The surface our binder covers on ribosomal silencing factor RsfS, from Synergistales, combines a helical stretch rich in aromatic and aliphatic side chains with neighbouring strands and loops. The binder is a 92-residue minibinder that meets it mainly through helices 1 and 3.

Target sequence: MTKLSIEHRYQKLVEKLLFKSAEEVTLIDLTHLNAEADVFLIATANSDVHMRTLLNVVEETLDAEGTSYVVEGRNSSLWGLIDTGKLVVHIFSKRGRDFYRIESIWGDAPTTVFAD

Starting binder: SKAIEELMEMIADINEELEEGGFSEEEKQIKVKEFVEKLKEYMRENGLSEKTINPSSLQLLKHNLRIIIKAAGFSDEEADKLIDEVFSLNSQ

Co-folded model of the target and the binder:
Amino acid sequence: MTKLSIEHRYQKLVEKLLFKSAEEVTLIDLTHLNAEADVFLIATANSDVHMRTLLNVVEETLDAEGTSYVVEGRNSSLWGLIDTGKLVVHIFSKRGRDFYRIESIWGDAPTTVFAD
Amino acid sequence: SKAIEELMEMIADINEELEEGGFSEEEKQIKVKEFVEKLKEYMRENGLSEKTINPSSLQLLKHNLRIIIKAAGFSDEEADKLIDEVFSLNSQ
Repeated sequence: MTKLSIEHRYQKLVEKLLFKSAEEVTLIDLTHLNAEADVFLIATANSDVHMRTLLNVVEETLDAEGTSYVVEGRNSSLWGLIDTGKLVVHIFSKRGRDFYRIESIWGDAPTTVFAD
Repeated sequence: SKAIEELMEMIADINEELEEGGFSEEEKQIKVKEFVEKLKEYMRENGLSEKTINPSSLQLLKHNLRIIIKAAGFSDEEADKLIDEVFSLNSQ
């Protein structure tokens, strides 16, 4: 799977997040590593309400596709997770994003930051 | 789950304390060891372990705890040991 193919596969989800004003939307391509997931998708929210909105966008998209997932952190002010196995979505508050430098877990993996 | 949310908060809170507190390296190491014991107790009280925590959540928790431990001046080996103490079922 090429970088362009991975970015294209998740382009609609990225666009939905950007439309809802997600910040620092970042895709990390794990397909060339010994990881169970293919992709980390990371976004930053500016409030608790905004974080839940972003989580809902992801859940609605996955529900429409019929994709199974686990949700964690839905009521957190710091961090939320949606995990499909192959796609892992992390939604952070600004505080959570600054502290949890999740990108550094996969430091050499191809990374794309999206801007609206 | 609420327990995972609280673990994330606890780790973020200790990191903030260590960064803002103006502590010496020795003081940071003492605080980190005390925090590790607090985490172990919290894990035990809530029935949490590497087997019960979602793998992606576990990876994040371990990664950031390791950063905090290393920033306090612990070696790689010491950090590995402390992380295992928190998340392993056999680290009582």

All structures and outcomes here are computed, not measured. Each mutant is built on the template, meaning the best design so far, and every swap is in the binder.

Q: What happens to affinity when E5L+M8R+L60Y is introduced?

A: Predicted affinity falls sharply. In the template, binder E5 lies against the target's G73 and S76, while M8 and L60 both rest on the target's W79 and Y100. The mutant cannot be placed reliably, so we can only infer that charge or bulk suits this aromatic patch poorly.

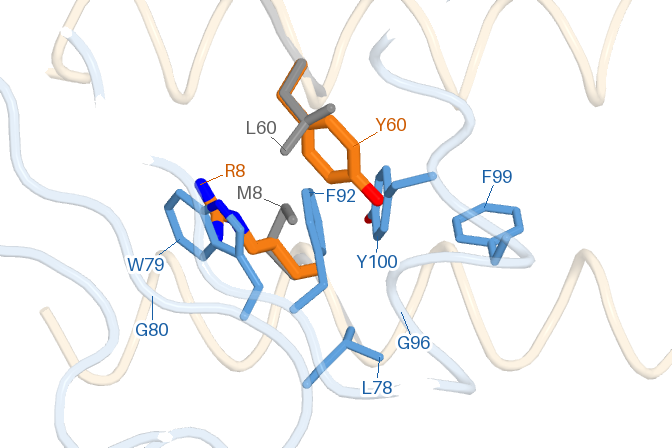
L60Y and M8R overlaid on the template's pose near target W79, F92 and Y100, with old side chains gray, new ones orange and target residues blue. Each close-up shows one of several predicted models, with close polar atoms joined by dashes; the description keeps to bonds found in a majority of the models.

Q: We need a binder at least as good as the template. Does D13W+S56L+L60W clear that bar?

A: No, it is predicted to fall far short, and no trustworthy pose emerges. The swaps remove side chains that form a salt bridge with target R95 and a hydrogen bond with target D83. Crowding at binder position 60 is again a suspect.

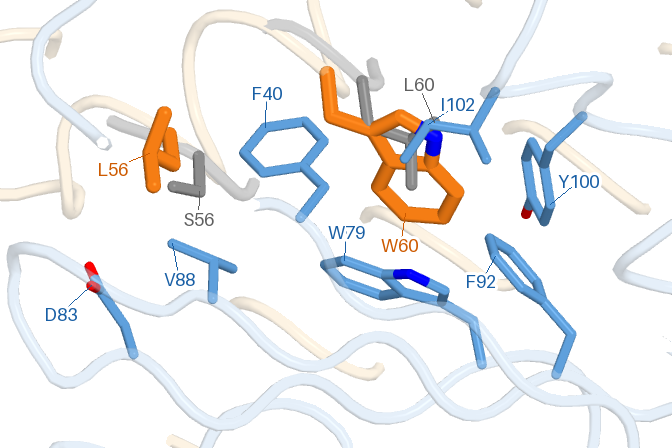
L60W and S56L with target W79, D83, F92 and Y100.

Q: A colleague thinks A12F+S56H+S57T binds more poorly than the template. Is that true?

A: No, it is predicted to bind more strongly. Binder F12 reaches beyond target F99 to L78 and R95, H56 moves from target L81 and D83 to F40 and V88, and T57 keeps the hydrogen bond to target E72. Broader packing may outweigh the lost salt bridges to target R95, though no swap earns sole credit. This becomes the template.

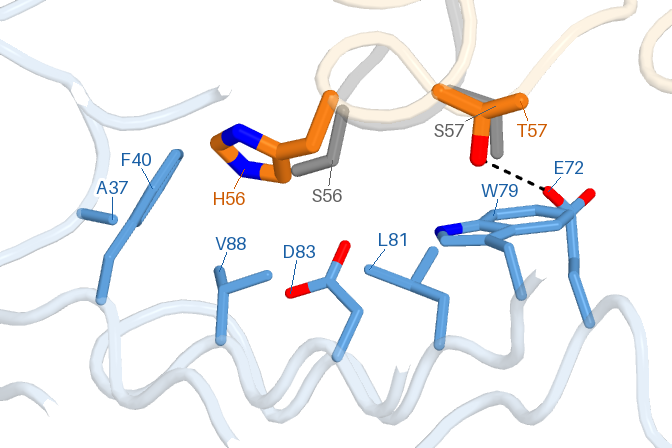
S56H and S57T with target F40, E72, W79 and V88.

Q: Does E5L+M8E gain or lose affinity?

A: It loses heavily in the prediction, leaving no dependable pose. Leucine cannot reproduce binder E5's hydrogen bonds to the backbone of target R74 and N75, and glutamate brings charge to where methionine meets target W79 and Y100. Either could be costly.

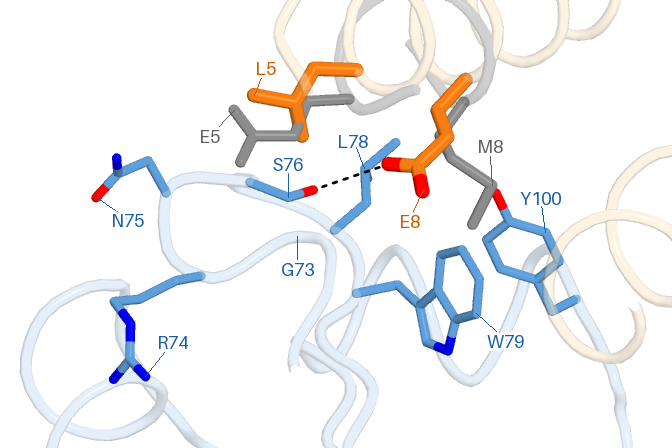
M8E and E5L with target R74, N75, W79 and Y100.

Q: What does E5H+I68L do to affinity?

A: Computed affinity falls. Binder H5 bonds to the backbone of target G73 instead of R74 and N75, and L68 loses isoleucine's steady touch on target F99. Both helices seem to give up some grip.

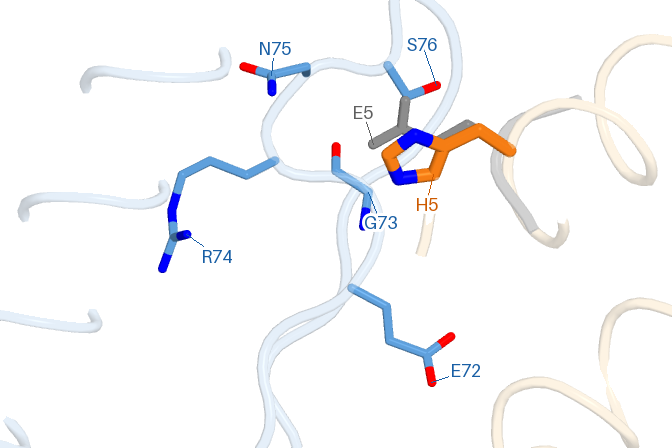
E5H beside target G73, R74, N75 and S76.

Q: Is E9S+H63Q at least as good as the template?

A: No, it is predicted to fall short. Binder S9 drops the hydrogen bond to target S77 and only grazes L78. Binder Q63 still bonds to target S104 and touches I105, but neighbouring binder N64 loses its bond to the target's F99 backbone. We cannot separate these effects.

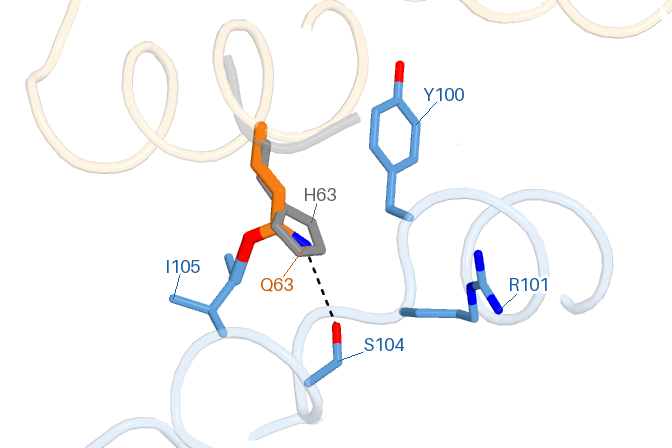
H63Q with target Y100, S104 and I105.

Q: Is my colleague right that E9L+H56G weakens binding?

A: Yes, predicted binding is far weaker, with no reliable pose to inspect. Leucine cannot hydrogen-bond to target S77 as glutamate does, and glycine has no ring to lay on target F40 and V88, which plausibly leaves that hydrophobic patch bare.

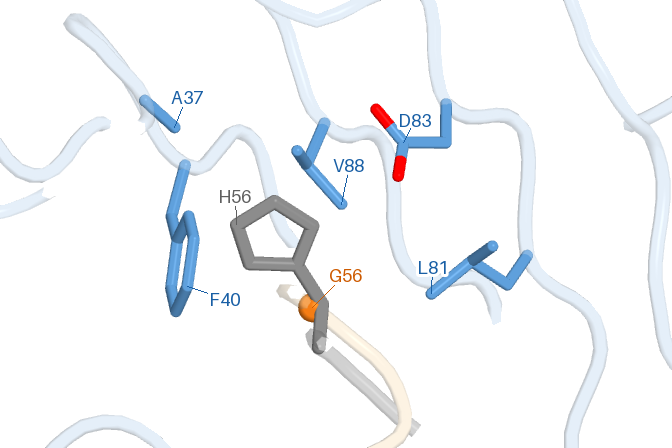
H56G with target F40, D83 and V88.

Q: Is affinity gained or lost with H56Y+N64A?

A: The model gives a gain. Binder Y56 keeps target F40 and V88, adds A37 and D83, and hydrogen-bonds to the A37 backbone. Binder A64 gives up a backbone bond to target F99 but still sits against F99 and Y100. The longer ring, the smaller side chain or both may help, and both are carried forward.

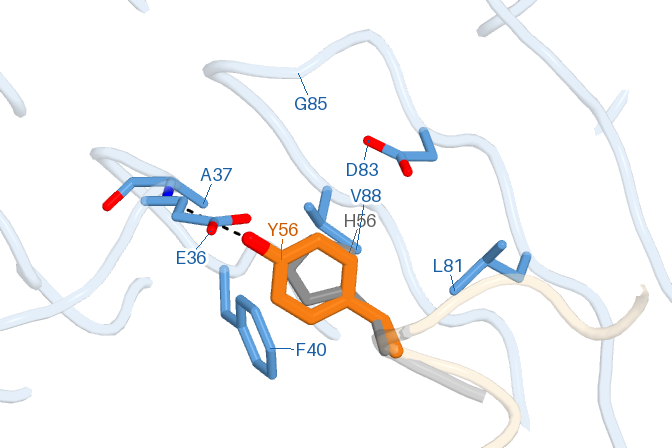
H56Y with target A37, F40, D83 and V88.

Q: What happens to affinity with H63T?

A: Predicted affinity falls. Binder H63 hydrogen-bonds to target S104 and the Y100 backbone, whereas threonine retains only the contact with target I105. It is probably too short to reach those polar partners.

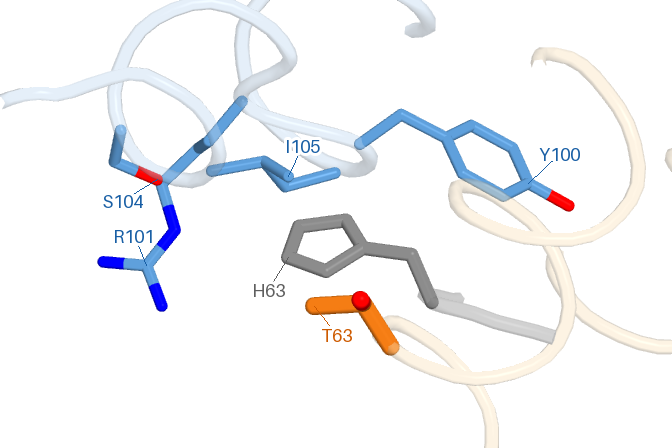
H63T with target Y100, S104 and I105.

Q: Does Y56L measure up to the template?

A: No, its computed binding falls far short. Leucine still covers target F40 and V88 but loses D83 and A37, including the backbone hydrogen bond. This lone swap suggests that hydrophobicity is not enough, and that tyrosine's reach and hydroxyl matter.

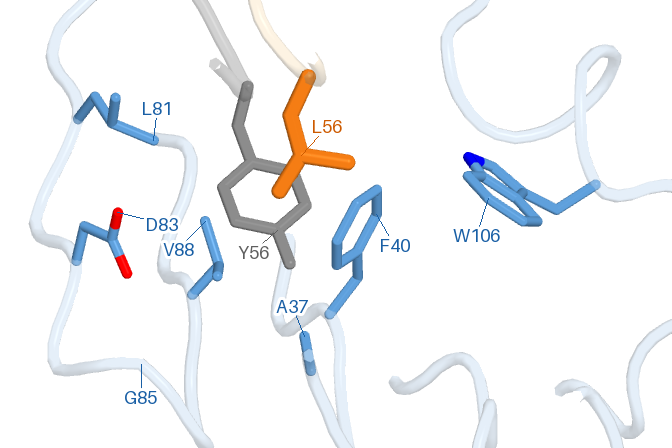
Y56L with target A37, F40, D83 and V88.

Q: My colleague expects I4V to bind more poorly. Do you agree?

A: No, predicted binding is comparable. Both side chains lean on target W79 from early in helix 1, so isoleucine's extra carbon seems dispensable. The template keeps I4.

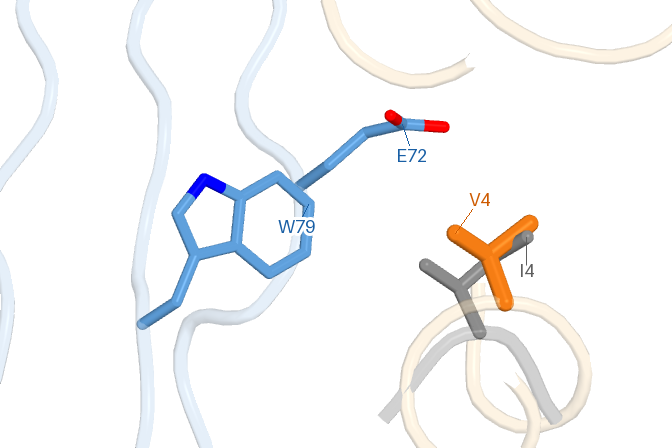
I4V beside target E72 and W79.

Q: Does A64G gain or lose affinity?

A: It gains a great deal of predicted affinity. Glycine hardly brushes target F99 and Y100, yet binder I67 now settles on both rings and binder I11 reaches Y100. Glycine usually costs a helix stability, but removing the methyl here apparently lets its neighbours close in. G64 joins the template.

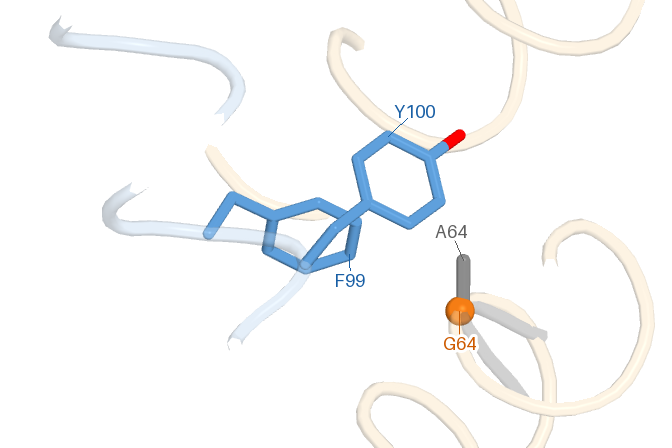
A64G facing target F99 and Y100.

Q: How does affinity respond to T57M+Q59H+G64W?

A: Modelled affinity drops steeply. Binder M57 and W64 touch more of the target, but H59 loses target I105, binder I4 leaves target W79, and binder M8 and I11 stop packing against target Y100. Added bulk on helix 3 may be levering helix 1 away.

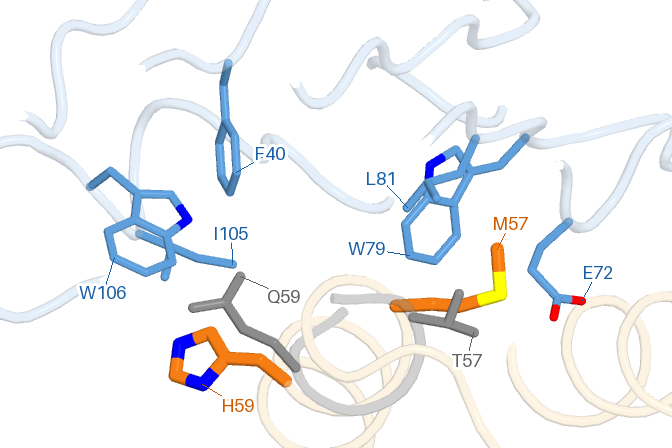
T57M and Q59H with target E72, W79, I105 and W106.

Q: Does L61H+I67N clear the bar the template sets?

A: No, it falls short in the prediction. Binder H61 gains contact with target W79 and a hydrogen bond to Y100, but N67 merely skims the target's F99 and Y100, which isoleucine covers. Lost hydrophobic packing may outweigh the new bond.

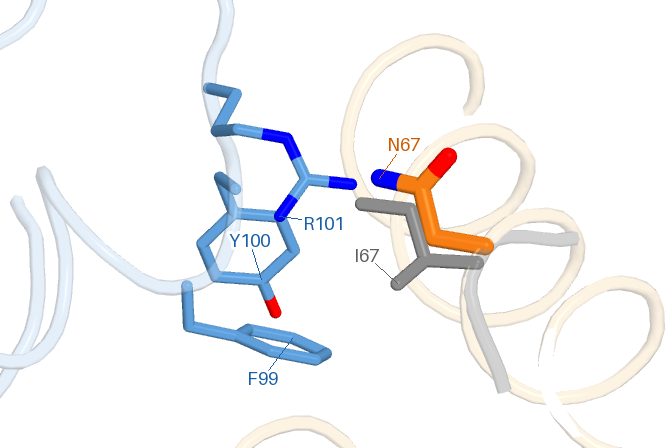
I67N with target F99, Y100 and R101.

Q: Is it true, as my colleague thinks, that N15W+Q59M+H63N binds more poorly?

A: Yes, the prediction agrees. Binder W15 keeps target F99, and M59 keeps target I105 and W106. Binder N63, however, loses histidine's hydrogen bonds to target S104 and the R101 backbone, while binder I11 and I67 slip off target Y100. These losses are plausible causes, though no swap is isolated.

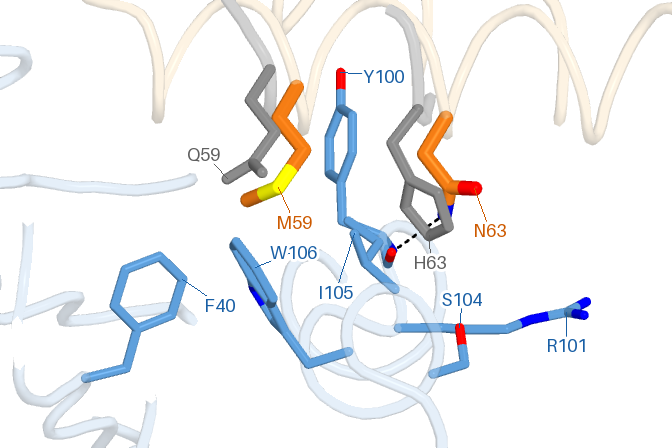
H63N and Q59M with target R101, S104, I105 and W106.

Q: Does E20D bring a gain or a loss?

A: Neither; predicted affinity is essentially conserved. This helix 1 position makes no lasting contact with the target in either form, and its charge is unchanged. The template keeps E20.

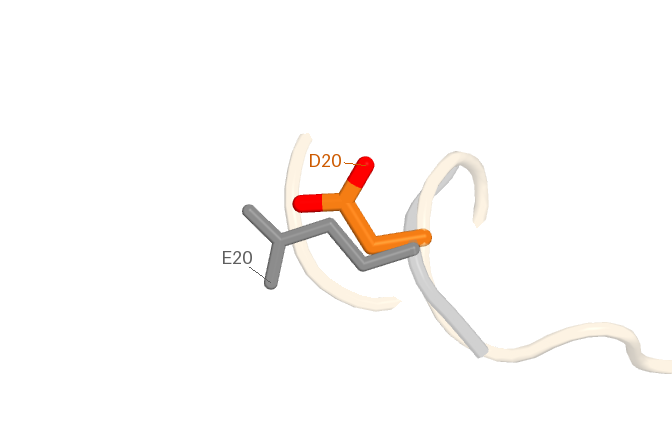
E20D, with no target residue near enough to draw.

Q: What happens to affinity when we introduce E9S+N54D+L60G?

A: Predicted affinity rises, and the local contacts do not explain why. Binder S9 scarcely reaches target L78, D54 trades a hydrogen bond with target D83 for an approach between like charges, and G60 gives up most of leucine's packing around target W79 and Y100. Perhaps the freed space lets the binder reseat, since its S1 and I4 now meet target E72 and its E5 regains the target's R74 backbone. All three swaps enter the template.

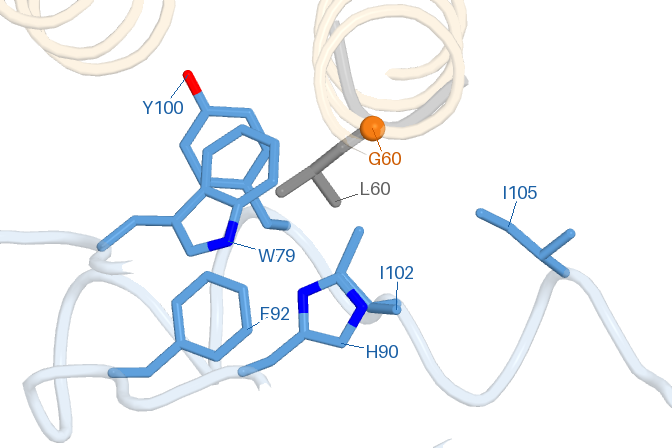
L60G with target W79, F92, Y100 and I102.

Q: Is F12T+L61F at least a match for the template?

A: No, it is predicted to fall short. Binder T12 still touches target L78 and F99 and hydrogen-bonds to R95, and F61 stays on target W79. Elsewhere, binder I11 loses target Y100 and binder H63 loses its bond to target R101. New polar contacts may not repay these losses and the missing ring at position 12.

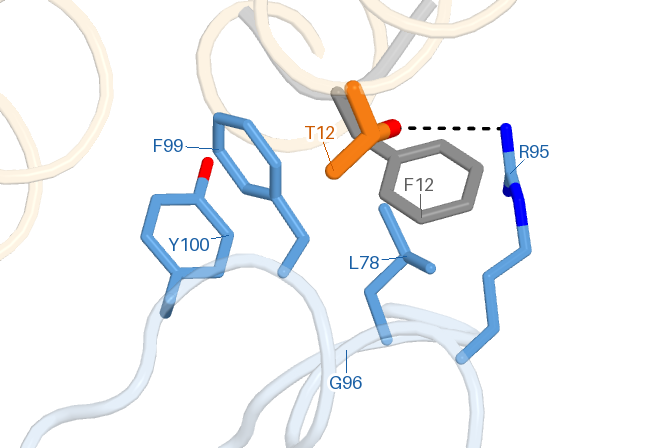
F12T with target L78, R95, F99 and Y100.

The best design overall carries E9S+A12F+N54D+S56Y+S57T+L60G+N64G. Its interface is modelled with confidence, and it is predicted to bind far better than the starting binder.

Final sequence: SKAIEELMSMIFDINEELEEGGFSEEEKQIKVKEFVEKLKEYMRENGLSEKTIDPYTLQGLKHGLRIIIKAAGFSDEEADKLIDEVFSLNSQ

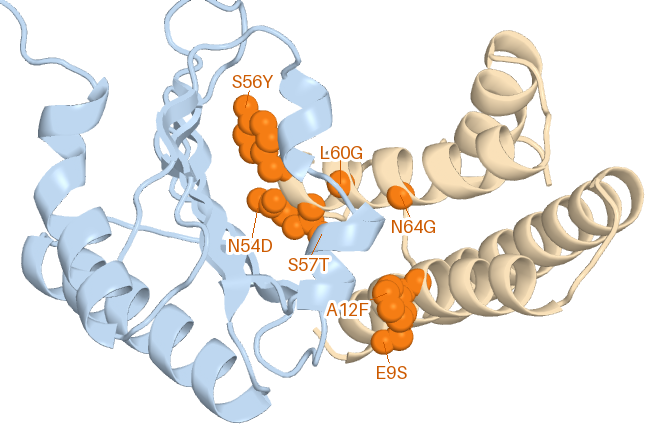
The whole final complex, with the target pale blue, the binder pale orange and side chains that differ from the start as orange spheres.

So what does this target want? On binder helix 3, the predictions favor tyrosine at 56, covering target F40 and V88 while bonding to the A37 backbone; histidine at 63, bonding to target S104 and nearby backbone; and glycine at 64, apparently making room for binder I11 and I67 around target F99 and Y100. Single swaps support each of these choices.

Combined swaps give softer support to glycine at binder position 60 and, on helix 1, to glutamate at 5 for the target's loop backbone, methionine at 8 against target W79, and phenylalanine at 12 against target L78 and F99. The predictions argue against large aromatics at binder positions 60 and 64, charge at 8, leucine or glycine at 56, shorter side chains at 63 and asparagine at 67. Overall, they favor a binder that leaves space for the target's aromatic rings and surrounds them with hydrophobic side chains.